User: Which surface of the target does this antibody Fv cover?

Reply: It covers a largely helical face of a sugar metabolism transcriptional regulator from Pseudomonadota, where hydrophobic side chains lie among charged ones. The structures and binding effects described here are computed, not measured.

User: Here are the sequences, numbered sequentially along each chain.

Target: MILSELRDYLKTNQRAALIDLSHRFDADPDALRGMLDKWVAKGKVEKLPQGSPCGGGCCKCDPATTEIYEWVG

Starting Fv: VH: QVQLQQWGAGLLKPSETLSLTCAVYGGSLSNSIWSWIRQPPGKGLEWIGEIFDDEDTDYNPSLKSRVTISVDTSKNQFSLKLSSVTAADTAVYYCARTAFSSTGIAISNWGQGTLVTVSS VL: DVVMTQSPLSLPVTPGEPASISCRSSQSLLSSNGRTLLDWYLQKPGQSPQLLIYLASKRASGVPDRFSGSGSGTDFTLKISRVEAEDVGVYYCMQSHVLPNTFGQGTKVEIK

Predicted structure:
Amino acid sequence: MILSELRDYLKTNQRAALIDLSHRFDADPDALRGMLDKWVAKGKVEKLPQGSPCGGGCCKCDPATTEIYEWVG
Amino acid sequence: QVQLQQWGAGLLKPSETLSLTCAVYGGSLSNSIWSWIRQPPGKGLEWIGEIFDDEDTDYNPSLKSRVTISVDTSKNQFSLKLSSVTAADTAVYYCARTAFSSTGIAISNWGQGTLVTVSS
Amino acid sequence: DVVMTQSPLSLPVTPGEPASISCRSSQSLLSSNGRTLLDWYLQKPGQSPQLLIYLASKRASGVPDRFSGSGSGTDFTLKISRVEAEDVGVYYCMQSHVLPNTFGQGTKVEIK
Repeated sequence: MILSELRDYLKTNQRAALIDLSHRFDADPDALRGMLDKWVAKGKVEKLPQGSPCGGGCCKCDPATTEIYEWVG
Repeated sequence: QVQLQQWGAGLLKPSETLSLTCAVYGGSLSNSIWSWIRQPPGKGLEWIGEIFDDEDTDYNPSLKSRVTISVDTSKNQFSLKLSSVTAADTAVYYCARTAFSSTGIAISNWGQGTLVTVSS
Repeated sequence: DVVMTQSPLSLPVTPGEPASISCRSSQSLLSSNGRTLLDWYLQKPGQSPQLLIYLASKRASGVPDRFSGSGSGTDFTLKISRVEAEDVGVYYCMQSHVLPNTFGQGTKVEIK
């Protein structure tokens, strides 16, 4: 159940880059954006401003091109 | 490609429970949102609620106390129950699907509709 | 609940002419991810609704180029550049930004 696994992953990890989610769930980024739209609509997830860090300073992502989502529920 | 076929009793008396079933063809229940929408005769559309393929549900607050949406993965079907019906529940009921890959969270597939009439 | 208000509610049209339908939301439909969760559906006579436009401006598969969606925030427009007889029916906007999902009242398009 990728939709609930996506929720639970973000709840546990607090932040995640879309590209890392795409790799983790073996899913097209556009499909994941649709799923994330749902969790944003439910008030559980928010997209961070472009260029935000991945979290904890451990991410190798390029902040200028990376979409980052955060658990807020 | 994905097609939805729905059925259920079309004539009810007040206080009965509305029960409709939707079968999914050309795809599985996995990784989609399954919803019910209704339309009173000559009126607009009302979203009833939705269920994820993991049985997590959201219901319209106006109906929440009376509505249950369920999945049966073994039959590739999902269902609507609406308890304690009145004449105000007379409507065409549609089952529907949201696929994530091409349309965001827009409704991409609709069933053929079932008219449910509650006698006065 | 987010209230979706369509105008006009009835739109008699002449084939070949343009048509425009307005939809206004009681709050912004722009989500934190920059996506605008506003969709348009057409319900032709005797049929189930069908998706025309999603994310405010993107045409669904198989939808002719004469349909276009625009707008952001709270004000949205569906345009038909040259109305054809097959375009008659009731047009609904829907928001999915805040639960419960809500529809506009519908705009009935018919040949005059």

What happens with VH Ser32 to Tyr plus VL Asn101 to Leu?

Reply: The pair is predicted to diminish binding, so the starting design remains the reference. Neither original residue, in CDR-H1 and CDR-L3 respectively, holds a steady target contact. The mutant cannot be placed reliably, which leaves the cause open.

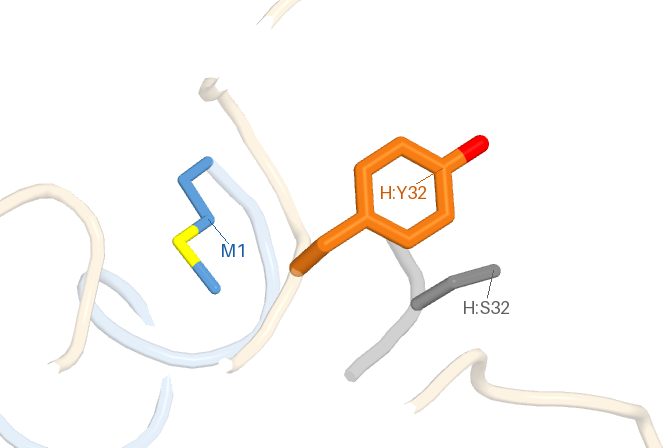
VH Ser32 to Tyr is shown near target Met1, with the old side chain gray, the new one orange and the target blue. Each close-up shows one of several predicted models, with close polar atoms joined by dashes; some don't hold up in repeat predictions, and the text doesn't count them.

User: What about VH Ser101 to Val with VH Ile105 to Leu, in CDR-H3?

Reply: This step is predicted to be advantageous and becomes the reference. Ser101 only grazes target Asp30 and Ala31, and valine finds no lasting partner. Leu105 keeps isoleucine's contact with target Lys38 but leaves Asp37. Meanwhile, VL Ser31 gains a hydrogen bond to Asp37, and VL Asn33 to target Lys47 and Tyr69. Better seating of CDR-L1 may explain the gain, though neither mutation can be credited alone.

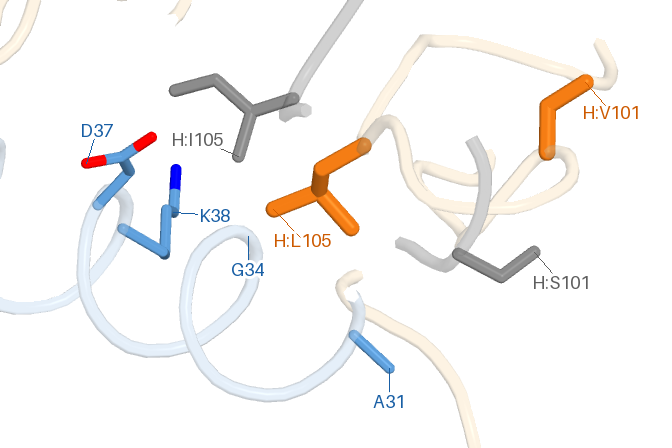
VH Ser101 to Val and Ile105 to Leu appear with target Ala31, Gly34, Asp37 and Lys38.

User: And VH Phe52 to Leu, in CDR-H2?

Reply: Leucine is predicted to boost binding and is carried forward. Phenylalanine lies against target Leu3 and Trp39, while leucine keeps only Trp39. However, VH Asp56 now reaches Trp39, and VL Leu99 forms a backbone hydrogen bond with target Ala41. The smaller side chain may let its surroundings settle closer.

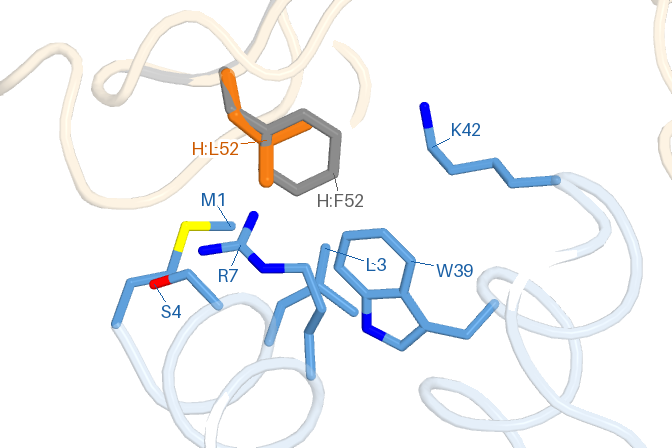
VH Phe52 to Leu is drawn among target Leu3, Trp39 and Lys42.

User: How does VL Ser32 to Asp fare?

Reply: It is predicted to be tolerated, without gain, and is not kept. Both residues rest against target Lys47 and share a backbone hydrogen bond with it. The added negative charge forms no salt bridge with that lysine.

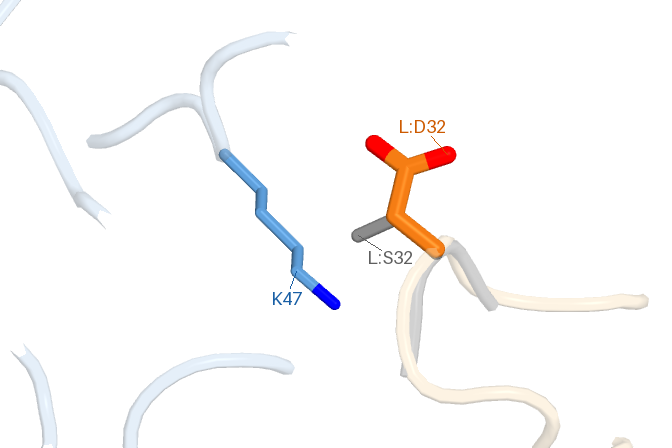
VL Ser32 to Asp is shown beside target Lys47.

User: What of VH Asp54 to Tyr with VH Phe100 to Ile?

Reply: That combination scores below the reference. Tyr54 loses aspartate's salt bridge to target Arg7, although VH Asp53 takes it over. In CDR-H3, Ile100 keeps target Met35 but loses Gly34. The VL Leu99 backbone bond also goes, and either mutation could be responsible.

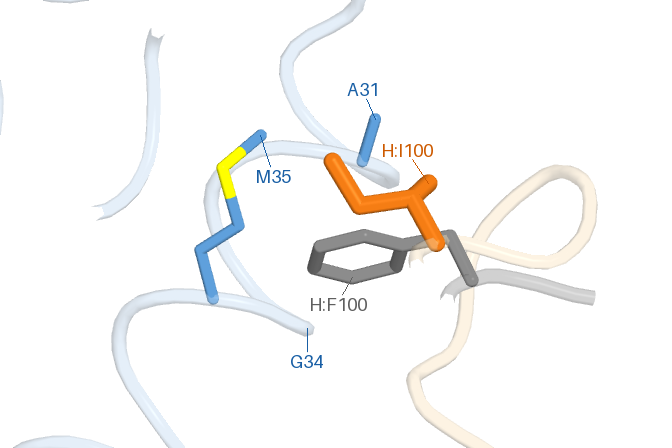
VH Phe100 to Ile appears with target Ala31, Gly34 and Met35.

User: Suppose we combine VH Glu50 to Asp and VL Asn33 to Trp?

Reply: The result is computed to be strongly unfavorable. Glu50 bridges target Lys38 and Lys42, whereas the shorter aspartate reaches only Lys38. Trp33 lies against target Lys47, Gln50 and Glu67 and still bonds to Tyr69, but gives up asparagine's hydrogen bonds to Asp37 and Lys47. The new packing apparently cannot repay the polar losses.

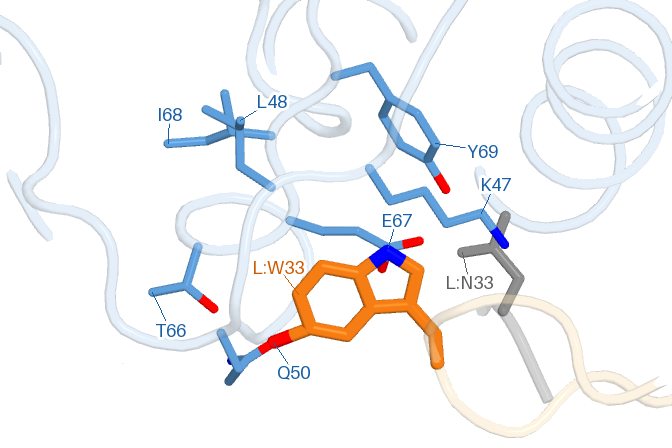
VL Asn33 to Trp is drawn with target Lys47, Gln50, Glu67 and Tyr69.

User: What about returning VH Leu52 to Phe, along with VH Asp56 to Glu?

Reply: This is expected to hurt considerably. Phe52 spreads from target Trp39 onto Met1, Leu3 and Lys42, and Glu56 adds a Lys42 salt bridge to the one with Arg7. Yet VH Glu50 loses Lys42, VH Ile33 loses target Lys38, and the VL Leu99 backbone bond disappears. The larger residues may gain contacts at their neighbors' expense.

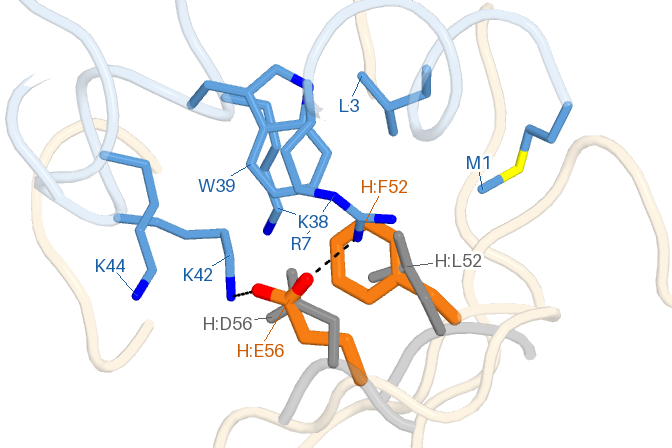
VH Leu52 to Phe and Asp56 to Glu are shown with target Leu3, Arg7, Trp39 and Lys42.

User: And VL Asn33 to Arg with VL Leu99 to Pro?

Reply: Together they are predicted to be very damaging. Arginine forms a salt bridge with target Asp37 and touches Val40, but no longer hydrogen bonds to Lys47 or Tyr69. Proline, which has no backbone NH, touches target Ala41 without leucine's hydrogen bond and leaves Lys42. Both losses could matter.

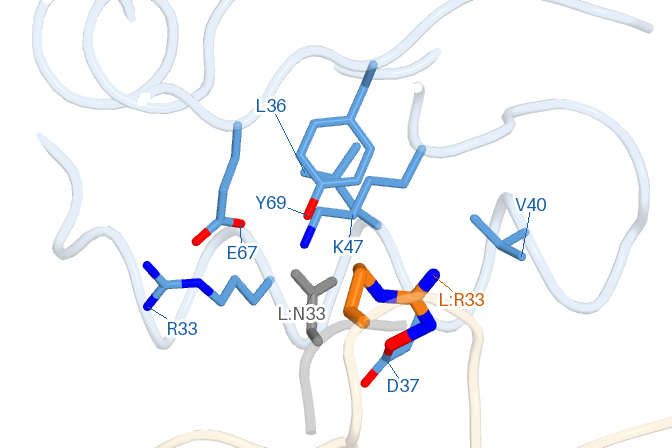
VL Asn33 to Arg appears among target Asp37, Val40, Lys47 and Tyr69.

User: What does VH Ile33 to Gly do?

Reply: It is predicted to diminish binding sharply. This CDR-H1 isoleucine fits against target Leu3 and Lys38, and glycine holds neither. The Fv shifts, and VH Glu50 loses target Lys42. New hydrogen bonds from VH Asn31 to the target backbone do not compensate, suggesting that the hydrophobic side chain anchors the pose.

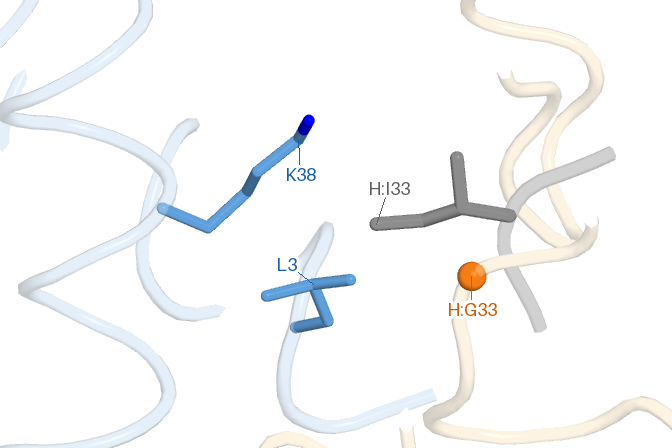
VH Ile33 to Gly is shown with target Leu3 and Lys38.

User: How about VH Leu52 to Tyr with VH Leu105 back to Ile?

Reply: This step scores far below the reference. Tyr52 adds target Lys42 to its Trp39 contact, and Ile105 adds Leu3 and Met35 to Lys38. However, VH Glu50 loses Lys42, and VH Asp56 loses both Arg7 and Trp39. A ring at position 52 may again crowd the acidic residues, though the second mutation clouds that reading.

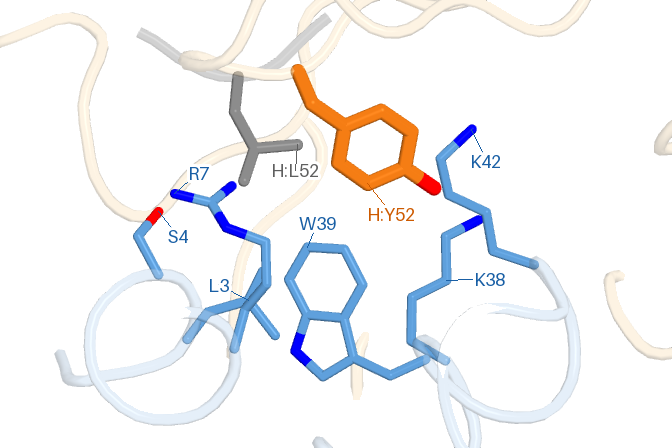
VH Leu52 to Tyr is drawn with target Arg7, Trp39 and Lys42.

User: And VH Leu52 to Ile alone?

Reply: Isoleucine is computed to be unfavorable. It touches target Leu3 and Lys42 as well as Trp39, but the VH Asp54 salt bridge to Arg7 and the VL Leu99 backbone bond are lost. As the two residues are isomers, branching probably matters along with size.

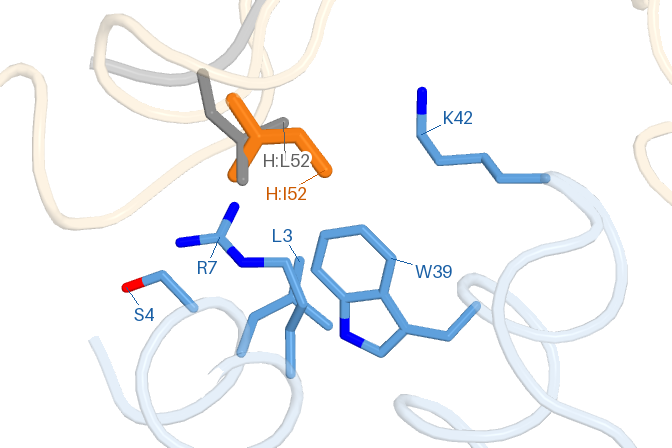
VH Leu52 to Ile appears with target Leu3, Arg7, Trp39 and Lys42.

User: What about VH Ser32 to Tyr, now with VH Gly104 to Thr?

Reply: This pair is expected to help, and it becomes the reference. Serine merely brushes target Met1, while tyrosine rests against it. VH Asn31 and Phe100 also reach Met1, with Phe100 trading target Gly34 for Ala31. Enclosing the methionine plausibly contributes. Position 104 has no steady contact before or after, but threonine could shape CDR-H3.

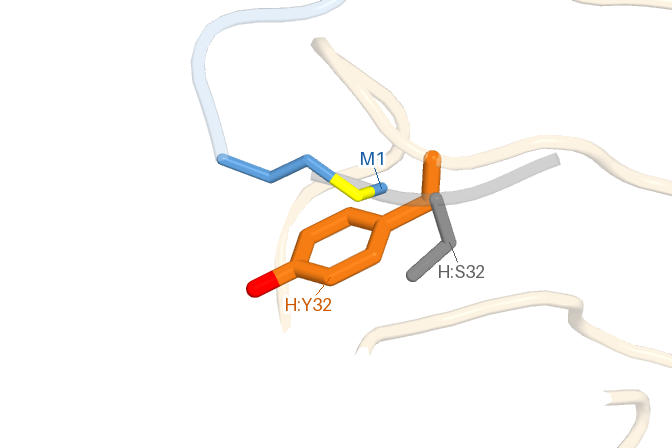
VH Ser32 to Tyr is shown beside target Met1.

User: What happens with VH Phe100 to Leu?

Reply: Predicted binding is essentially unchanged, so phenylalanine stays. Leucine keeps target Met1 but lets go of Ala31 and Met35, so the ring's wider reach seems dispensable. The VL Leu99 backbone bond goes too, suggesting that its loss alone does not explain the earlier setbacks.

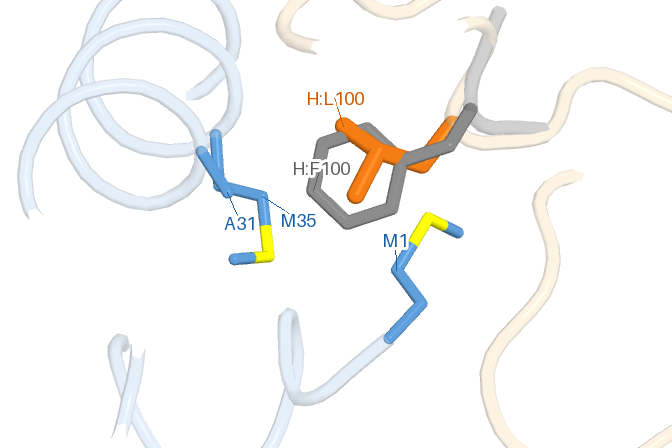
VH Phe100 to Leu is drawn with target Met1, Ala31 and Met35.

User: And VH Asp56 to Gln with VH Leu105 to Gln?

Reply: These are predicted to be highly damaging. Neutral Gln56 keeps target Trp39 and hydrogen bonds to Arg7, but forfeits the salt bridge Asp56 makes with Lys42 in this reference. Polar Gln105 keeps target Lys38 while losing Met1 and Leu3. Lost charge pairing, lost hydrophobic cover or both may account for it.

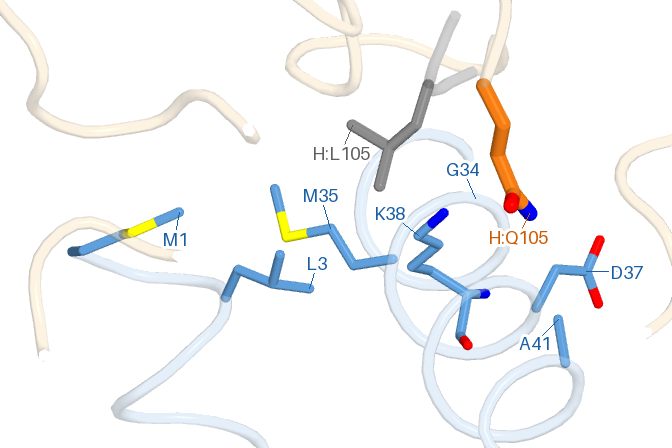
VH Leu105 to Gln appears with target Met1, Leu3 and Lys38.

User: What of VL Asn101 to Leu by itself?

Reply: It scores level with the reference and is not adopted. Both side chains only skim target Lys38. Since the reference already carries VH Tyr32, the two mutations of the first step now coexist without predicted harm, which suggests their effect depends on the surrounding sequence.

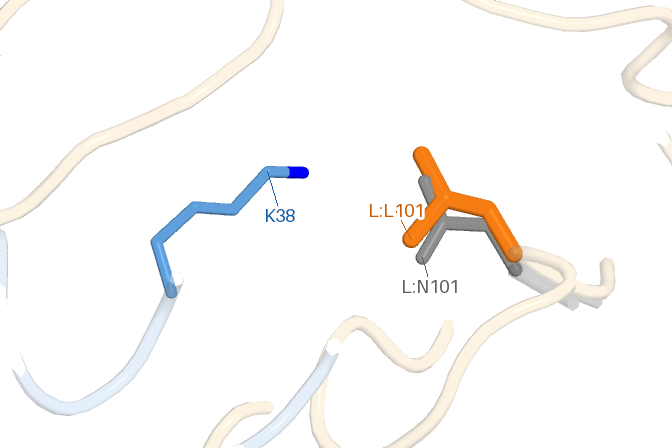
VL Asn101 to Leu is shown near target Lys38.

User: And VH Tyr32 to His with VH Phe100 to Leu?

Reply: The pair is predicted to be tolerated, with no advantage, so the reference stands. Histidine preserves the contact with target Met1. Leu100 only just reaches Met1, Ala31 and Met35, while VH Leu105 picks up Met35, perhaps compensating.

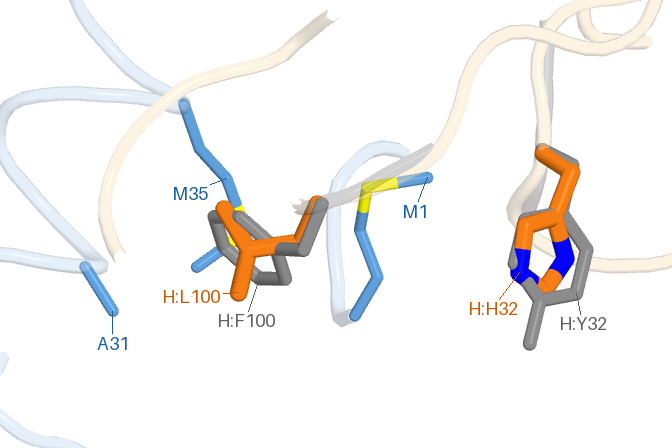
VH Tyr32 to His and Phe100 to Leu are drawn with target Met1, Ala31 and Met35.

User: Which design is best overall?

Reply: It is the one carrying VH Ser32 to Tyr, Phe52 to Leu, Ser101 to Val, Gly104 to Thr and Ile105 to Leu. It scores far above the start, with a confidently predicted interface.

Final Fv: VH: QVQLQQWGAGLLKPSETLSLTCAVYGGSLSNYIWSWIRQPPGKGLEWIGEILDDEDTDYNPSLKSRVTISVDTSKNQFSLKLSSVTAADTAVYYCARTAFVSTTLAISNWGQGTLVTVSS VL: DVVMTQSPLSLPVTPGEPASISCRSSQSLLSSNGRTLLDWYLQKPGQSPQLLIYLASKRASGVPDRFSGSGSGTDFTLKISRVEAEDVGVYYCMQSHVLPNTFGQGTKVEIK

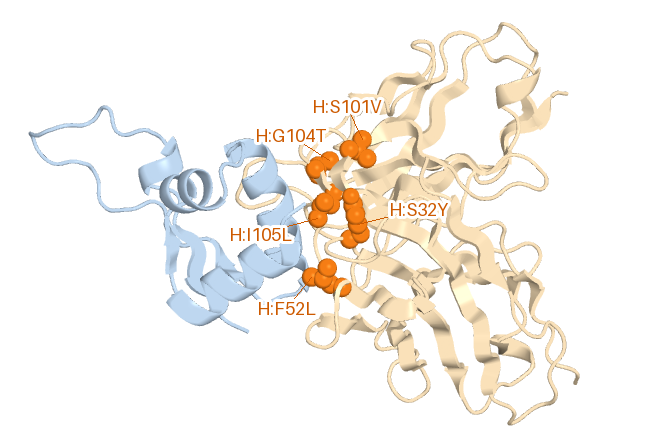
The final complex shows the target in pale blue, the binder in pale orange and the mutated side chains as orange spheres.

User: What does this target want from a binder?

Reply: The predictions favor hydrophobic cover over target Met1, Leu3, Trp39 and the stalk of Lys38. That means isoleucine at VH 33 and leucine at VH 52, and probably leucine at VH 105 and a ring at VH 32. VH 100 accepts phenylalanine or leucine.

Around this patch, they favor acidic CDR-H2 residues facing target Arg7, Lys38 and Lys42, notably VH Glu50 and Asp56. They also favor compact, polar VL Asn33 linking target Asp37, Lys47 and Tyr69. These preferences are less certain because they come from paired mutations.

The predictions argue against removing the VH Ile33 side chain or putting an aromatic ring or isoleucine at VH 52, and more tentatively against bulk at VL 33 or proline at VL 99. Extra packing tends not to pay when it displaces neighboring salt bridges and hydrogen bonds.